# Varying an Antibody Against Addiction Module Antidote Protein

The target, addiction module antidote protein: METTRFDIADYLDSEEMIAEYLNTVLEDGDSSDLIVAIGHIAKSIGMTKIAEKTGMSRPSLYKALSDGAKPQFGTIMKVLKAIGGQIKVKPMSA

The starting antibody Fv, with heavy (HC) and light (LC) chains each numbered sequentially: VH: QVQLVQSGAEVKKPGASVKVSCKAFGYTFTRYFIHWVRQAPGQGLEWVGWILPNKGRTRYAQKFQGRVTMTRDTSISTAYMELSRLRSDDTAVYYCARGVLYLPSTFDSWGQGTMVTVSS VL: DIQMTQSPSSVSASVGDRVTIACQASQYVSSELNWYQQRPGKAPQLLIYKASRLKSGVPSRFSGSGSGTDFTLTINSLQPEDFATYYCQQEEYLPLTFGGGTKLEIK

Structure prediction before any mutation:
């Protein structure tokens, strides 16, 4: 059987799938999972485009979104805005 | 809490087909891959394939291509695996497992398993 | 297919021991390597993903290391509940493939 590389970025082909992907991470993942997920979304949109929108160099963007990175929250907010996302806070229910 | 509940054990003759169900609870069914993994008695784990329920996209291991069909019914949050032209070496416990969308091949929740026995 | 070779196939150990299980991929899989624990009669359970990240709720006595082709699961201070079979699984390529398992038995 032919071996093929599996890359989730290839399946993030609509705004709906991107939103479901992010929501899954926010529900089930931790902060490092969020960094990786944002990286996959940025890759599916185009790293050059995201770098332009954020004002970051491509190397800085790749480093910030690499597995195990701990970027500042301000950096995360810039990238989320660039990918068309926003954070809304809901009160926790009893 | 996330839970996958599978249909009961099956006994089949060679040449027959089996359809195993996997009902999902506690999460949004369409957001996660469902993988099928089998384990023959006393043996290791073997990946059969996956389905992404939102559009029903599938991928099967080549070994099962042409004999396996994976489907889902999103209205009841249930995935199915059908294996046809059964042979004695298809005797195994068949597990469904959830692949988180951001870690799609990491199986973070497993069903209890369905024993499928193929014997003459 | 990517072959995943685990060693040893079985190991006998006592409570409190340190156990190391190896997993080798037949080609480069970067850090896309998961570890599962399977107790007798139960479904497998995820322990470690991305080679070294503990799943939430997994005791810190479990650790994973490695990248590329060579990976290790280490259990420090073995507990009675750790006697099980352990599987590695690569997630870089399809078909997904598992190691043959390592059965950890009480001495």
């Amino acid at each position: 059987m032919e071996t093929t590389r599996f890359d989730i970025a290839d399946y993030l082909d609509s705004e709906e799938m991107i939103a479901e992907y992010l929501n899954t991470v926010l529900e089930d993942g931790d902060s490092s999972d969020l960094i990786v997920a944002i990286g996959h979304i940025a890759k599916s949109i185009g790293m050059t485009k995201i770098a332009e929108k954020t004002g970051m160099s491509r190397p800085s963007l790749y480093k910030a979104l690499s597995d195990g990175a701990k970027p500042q929250f301000g950096t995360i907010m810039k990238v989320l805005k660039a990918i068309g996302g926003q954070i809304k806070v809901k009160p926790m229910s009893a | 809490q996330v839970q996958l509940v599978q249909s009961g054990a099956e006994v089949k003759k060679p040449g027959a087909s089996v359809k195993v169900s996997c009902k999902a609870f506690g999460y949004t069914f369409t957001r996660y891959f469902i993988h099928w993994v089998r384990q023959a008695p006393g043996q290791g784990l073997e990946w059969v394939g996956w389905i992404l329920p939102n559009k029903g996209r599938t991928r099967y291991a080549q070994k099962f291509q042409g004999r396996v069909t994976m489907t889902r019914d999103t209205s009841i949050s249930t995935a199915y695996m059908e294996l046809s032209r059964l042979r004695s070496d298809d005797t195994a416990v068949y597990y469904c497992a959830r692949g988180v969308l951001y870690l799609p091949s990491t199986f973070d929740s497993w069903g209890q398993g369905t024993m499928v026995t193929v014997s003459s | 297919d990517i072959q995943m070779t685990q060693s040893p196939s079985s190991v006998s150990a006592s409570v409190g021991d340190r156990v190391t299980i190896a997993c080798q991929a037949s080609q480069y899989v970067s850090s896309e390597l998961n570890w599962y624990q399977q107790r007798p009669g139960k479904a497998p359970q995820l322990l470690i993903y991305k080679a070294s990240r503990l799943k939430s709720g997994v005791p810190s006595r479990f650790s994973g290391s490695g990248s590329g082709t060579d990976f290790t699961l280490t259990i420090n201070s073995l507990q009675p509940e750790d006697f099980a079979t352990y599987y590695c699984q690569q997630e870089e390529y399809l078909p997904l493939t598992f190691g043959g398992g390592t059965k950890l038995e009480i001495k």

All structures and outcomes here come from computational prediction and assessment of the binding interface, not from measurement.

## Mutant 1

Problem: LC R53, in CDR-L2, only grazes target D33. Does LC R53→Q weaken predicted binding?

Solution: Not weaker, just equivalent, so the starting sequence remains the working design. The glutamine makes no lasting target contact, and so marginal an interaction probably offers little to lose.

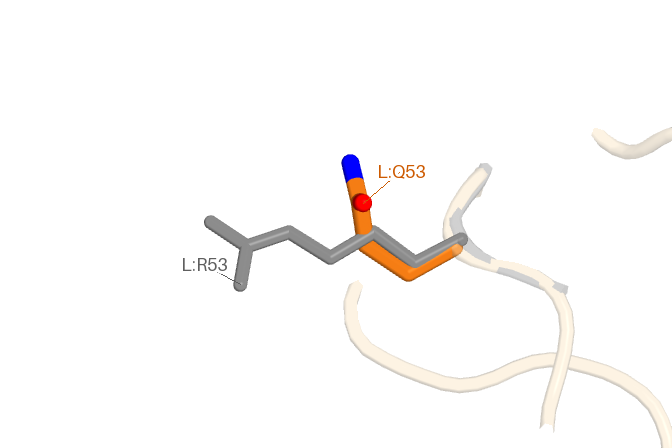
LC R53→Q, with the old side chain gray and the new one orange; target residues, blue in other close-ups, are too distant to appear. Each close-up shows one of several predicted models, with close polar atoms joined by dashes; the text follows the consensus of the predictions, so the two can differ.

## Mutant 2

Problem: HC Y102, in CDR-H3, rests against target helix residues Y21, T24, V25 and D33. Is predicted binding better after HC Y102→T, or not?

Solution: Not better; about unchanged, and tyrosine stays. Threonine loses target D33 but keeps the rest, while HC K55 gains a salt bridge to target D13. A small side chain apparently suffices here.

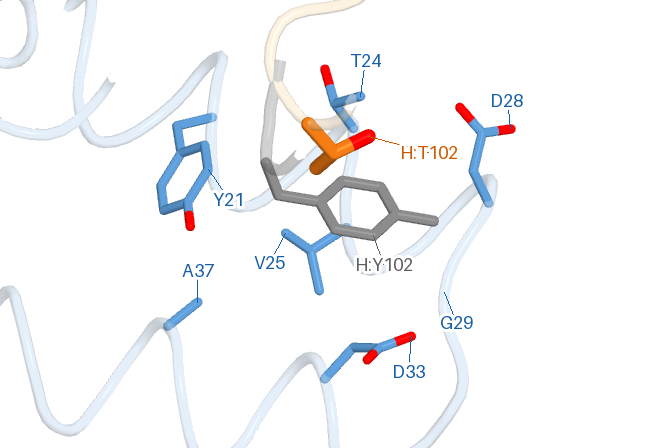
HC Y102→T beside target Y21, T24, V25 and D33.

## Mutant 3

Problem: HC L101 touches target M17, E20 and Y21; HC Y102 covers target Y21, T24, V25 and D33; and LC Y93 lies along target T3, T4 and R5. Is the binder improved by HC L101→I + HC Y102→L + LC Y93→A?

Solution: It appears not; predicted binding worsens, and the swaps are dropped. The mutant cannot be placed reliably on the target, so its contacts are unknown. Removing aromatic rings from two patches at once may be costly, but no single swap can be blamed.

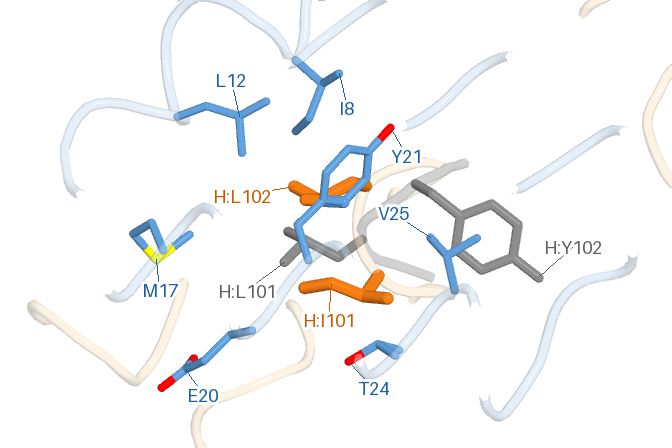
HC L101→I + HC Y102→L with target M17, E20, Y21, T24 and V25.

## Mutant 4

Problem: HC L103, in CDR-H3, has no consistent target partner. Claim: the HC L103→F mutant and the working design are predicted to bind about equally. True or false?

Solution: True, about equally, so leucine stays. The new ring reaches target D33, but a charged carboxylate is probably an unrewarding partner for a nonpolar side chain.

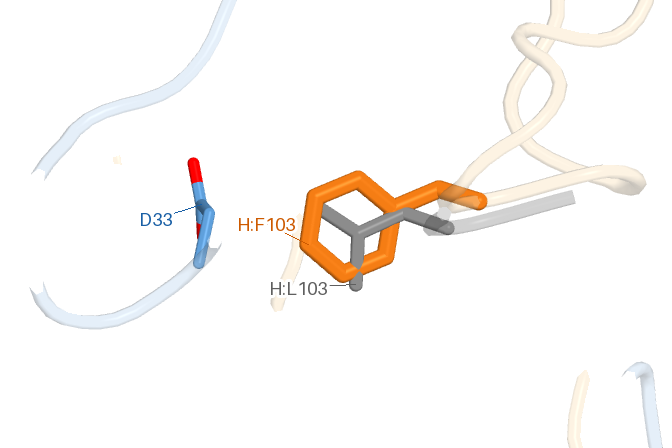
HC L103→F beside target D33.

## Mutant 5

Problem: HC S105, in CDR-H3, sits against F6 in the target's N-terminal loop. Might HC S105→G make this a weaker binder?

Solution: Not weaker; predicted to be stronger, in fact, and the swap joins the working design. Glycine hardly meets target F6, but HC W50 now contacts that ring, and HC R57 contacts target Y11. Removing a polar side chain may let these target aromatics settle more closely against the antibody.

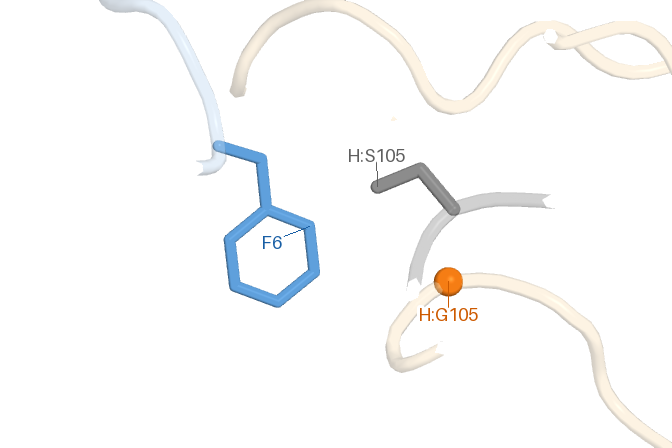
HC S105→G beside target F6.

## Mutant 6

Problem: HC L101 touches target M17, E20 and Y21, and HC P104 touches target F6. LC E92 has a salt bridge to target R5 and a backbone hydrogen bond to target F6. Is predicted binding better after HC L101→M + HC P104→Q + LC E92→V, or not?

Solution: Not better; much the same, and none is kept. Methionine trades target E20 for I8. Glutamine spreads across target F6, D7, I8 and H40, hydrogen-bonding to the I8 backbone. Valine keeps the backbone bond but cannot form the salt bridge. Gains and losses may cancel.

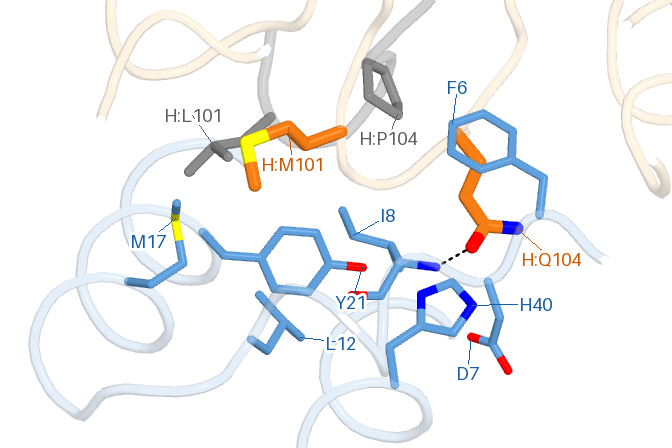
HC L101→M + HC P104→Q among target F6, D7, I8, M17, Y21 and H40.

## Mutant 7

Problem: HC W50, in CDR-H2, contacts target F6 and Y11. In CDR-L3, LC Y93 lines target T3 through R5, while LC L94 touches target F6 and bonds backbone to backbone with target T4. Is the binder improved by HC W50→S + LC Y93→W + LC L94→V?

Solution: It appears not; predicted binding holds level, and the working design stands. Both LC replacements preserve their contacts. Serine only brushes target F6 and Y11, and HC F33 loses target F6, but LC L96 now meets that ring, perhaps compensating.

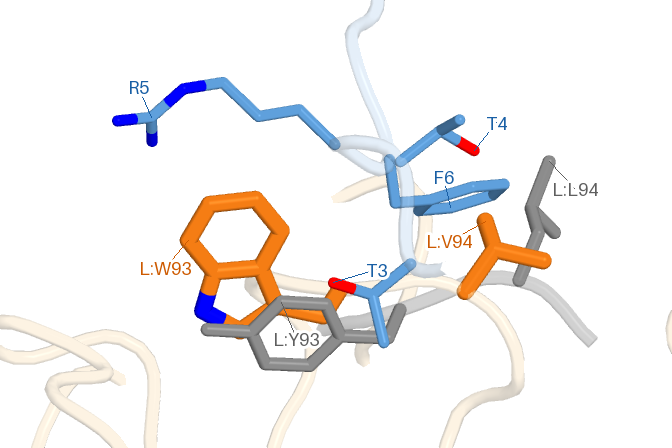
LC Y93→W + LC L94→V along target T3, T4, R5 and F6.

## Mutant 8

Problem: HC R31, in CDR-H1, leans on target E20 and forms salt bridges with target E20 and E27. Claim: HC R31→F leaves predicted binding about equal. True or false?

Solution: False; the mutant is predicted to bind better and becomes the working design. Phenylalanine lies across target E16, M17 and E20, and HC Y32 gains a hydrogen bond to target E20, although HC N54 and HC L101 lose target M17. Covering methionine and the glutamates' carbon stems plausibly outweighs the salt bridges, which often contribute little when exposed to water.

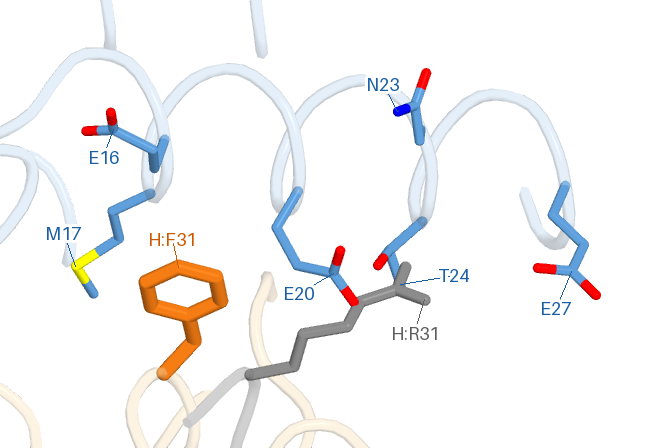
HC R31→F with target E16, M17, E20 and E27.

## Mutant 9

Problem: HC N54, in CDR-H2, skims target D13 and M17. Would HC N54→H weaken predicted binding?

Solution: Not weaker, just equivalent, so asparagine stays. Histidine hydrogen-bonds to target S14, but that bond may merely replace one with water.

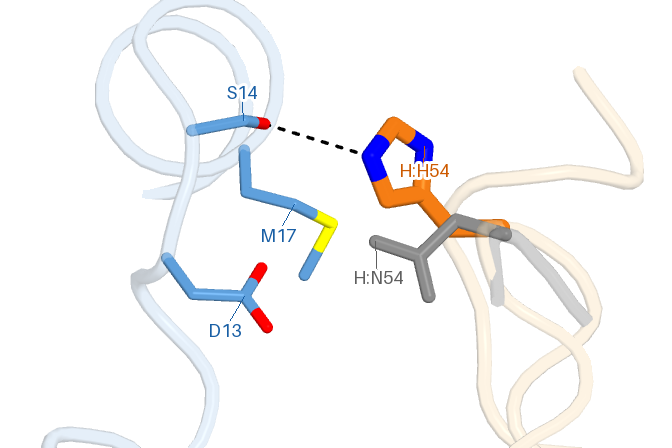
HC N54→H near target D13, S14 and M17.

## Mutant 10

Problem: HC F33 contacts target F6 and Y11, and HC P104 contacts target F6 and I8. LC L94 touches target F6 and holds the backbone of target T4. Is predicted binding better after HC F33→W + HC P104→W + LC L94→Q, or not?

Solution: Not better; essentially unchanged, and the swaps are set aside. HC W33 picks up target I8 as HC W104 loses it, and LC Q94 keeps leucine's contacts. HC H35 and HC W50 both lose target F6, suggesting that added bulk only redistributes the packing.

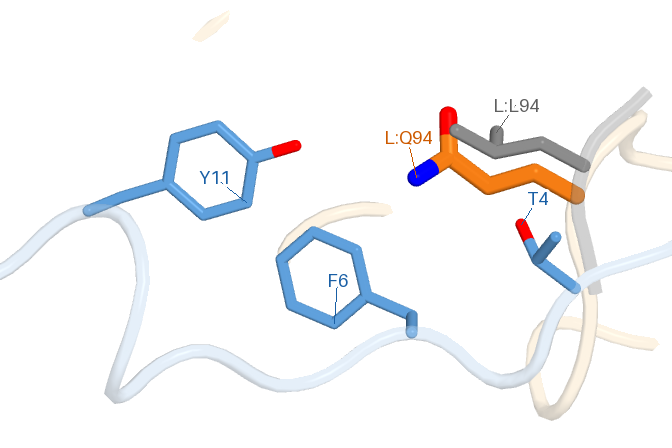
LC L94→Q with target T4, F6 and Y11.

## Mutant 11

Problem: LC E92, in CDR-L3, pairs with the charge of target R5 and the backbone of target F6. Is the binder improved by LC E92→D?

Solution: It appears not; the prediction scarcely moves, and glutamate stays. The shorter acid retains both interactions, so side-chain length seems to matter little here.

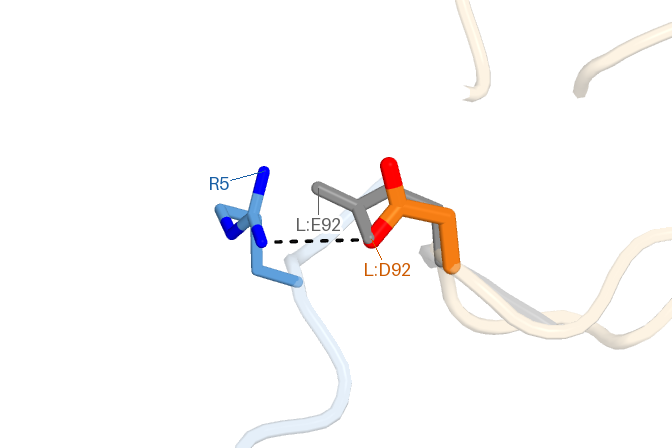
LC E92→D beside target R5.

## Mutant 12

Problem: HC Y102 now covers target Y21, T24, V25 and D28. LC R53 forms a salt bridge with target D33, as LC E92 does with target R5. Claim: HC Y102→W + LC R53→K + LC E92→R leaves predicted binding about equal. True or false?

Solution: False; predicted binding is better, and all three swaps enter the working design. Tryptophan extends the footprint to target G29 and D33. LC K53 pairs with target D30, and LC K50 takes over target D33. LC R92 keeps the backbone bond to target F6 but lies against the like-charged target R5, which gains a salt bridge with LC E32. Broader packing and rearranged charge pairs may explain the gain, though this mutant cannot separate them.

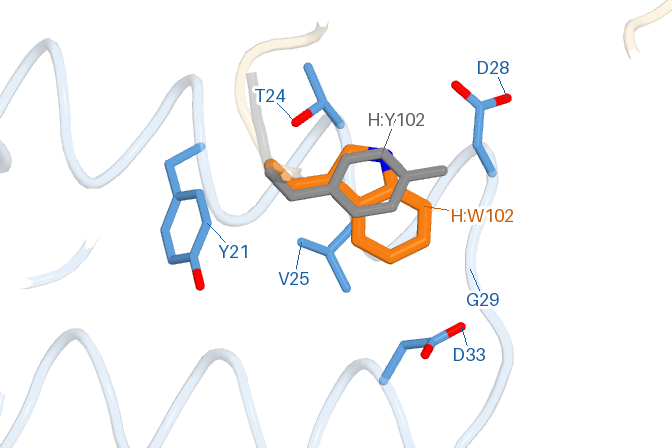
HC Y102→W against target Y21, T24, V25, D28, G29 and D33.

## Mutant 13

Problem: LC R92 touches target R5, bringing two positive charges together. Does the reversal LC R92→E make a weaker binder in the prediction?

Solution: Not weaker, just equivalent, so arginine stays. Glutamate regains its salt bridge to target R5 while LC E32 loses its own, so either acid apparently serves. The previous gain therefore probably comes from HC W102, LC K53 or both.

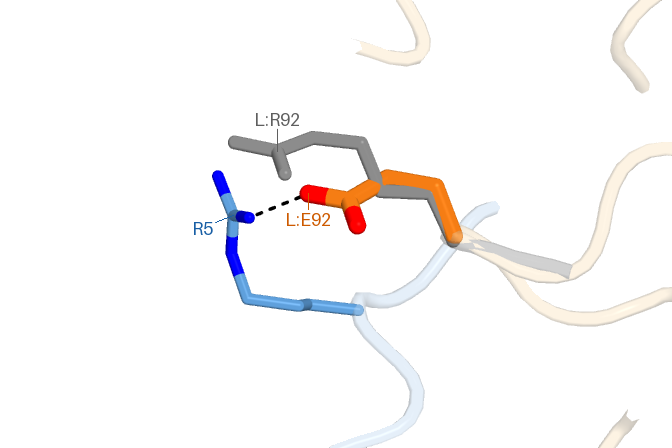
LC R92→E beside target R5.

## Mutant 14

Problem: HC L101 touches target E20 and Y21, HC W102 spans the patch from target Y21 to D33, and LC L94 holds target T4 and F6. Is predicted binding better after HC L101→P + HC W102→Y + LC L94→N, or not?

Solution: Not better; about the same, and none is carried forward. Proline adds target M17. Tyrosine gives up target Y21 but hydrogen-bonds to target D33 and, through its backbone, to target T24. Asparagine preserves leucine's contacts. Tryptophan thus seems replaceable, at least in this company.

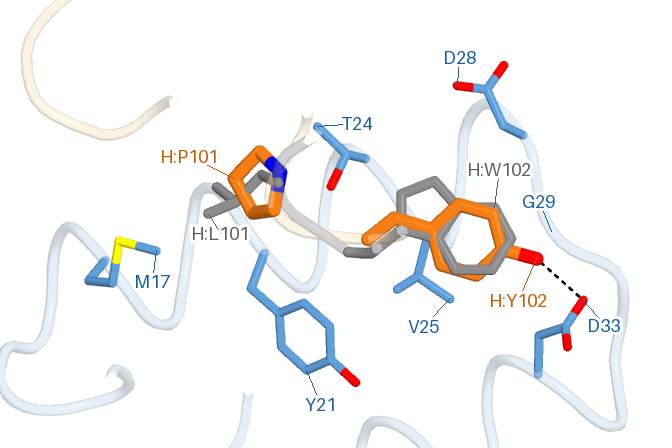
HC L101→P + HC W102→Y with target M17, Y21, T24, V25, D28 and D33.

## Mutant 15

Problem: HC F31 lies on target M17 and the acidic target residues E16 and E20. Is the binder improved by HC F31→K?

Solution: It appears not; predicted binding worsens, and phenylalanine stays. Lysine touches the same residues without forming a salt bridge, and HC K55 loses its packing against target D13. Since arginine also trails phenylalanine here, this patch probably prefers a broad nonpolar ring to a flexible positive side chain.

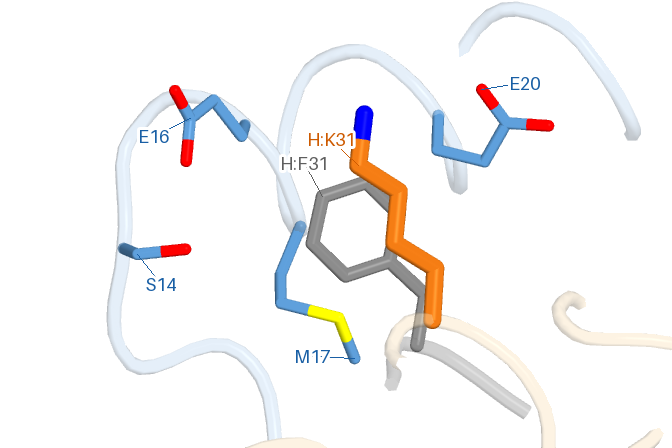
HC F31→K against target E16, M17 and E20.

## What the predictions favor

The best design is mutant 12, which carries HC R31→F + HC Y102→W + HC S105→G + LC R53→K + LC E92→R. It is predicted to bind far better than the start, with moderate confidence in the modelled interface.

Its sequence: VH: QVQLVQSGAEVKKPGASVKVSCKAFGYTFTFYFIHWVRQAPGQGLEWVGWILPNKGRTRYAQKFQGRVTMTRDTSISTAYMELSRLRSDDTAVYYCARGVLWLPGTFDSWGQGTMVTVSS VL: DIQMTQSPSSVSASVGDRVTIACQASQYVSSELNWYQQRPGKAPQLLIYKASKLKSGVPSRFSGSGSGTDFTLTINSLQPEDFATYYCQQERYLPLTFGGGTKLEIK

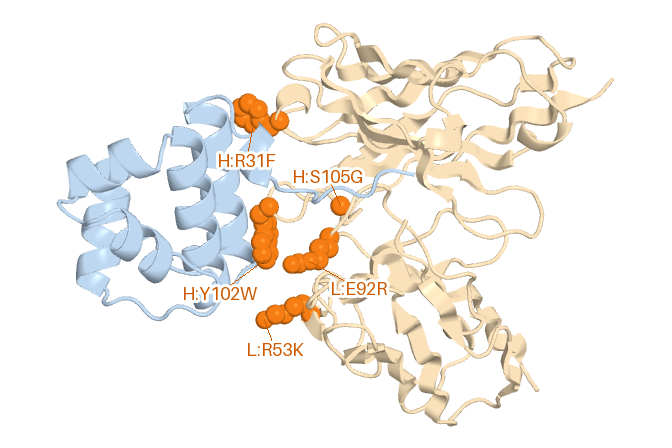
The whole final complex, with the target pale blue, the binder pale orange and side chains that differ from the start as orange spheres.

On the target's helical surface, the predictions favor phenylalanine at HC 31, over target E16, M17 and E20. HC L101 and HC W102 continue the packing across target Y21, T24 and V25, although both positions accept alternatives.

Around target F6, I8 and Y11, they favor glycine at HC 105 alongside HC F33, HC W50 and HC P104. LC 92 and LC 94 hold target F6 and T4 through backbone bonds and tolerate varied side chains. Between them, LC 93 is aromatic in every mutant that holds its ground. Positive side chains meet the target's acids: HC K55 and HC R57 at target D13, LC K53 at target D30, and LC K50 at target D33.

The predictions argue against a positive residue at HC 31, despite the nearby acids, and less certainly against stripping the rings from HC 102 and LC 93 together. Extra bulk around target F6 brings no predicted benefit in the combinations tried.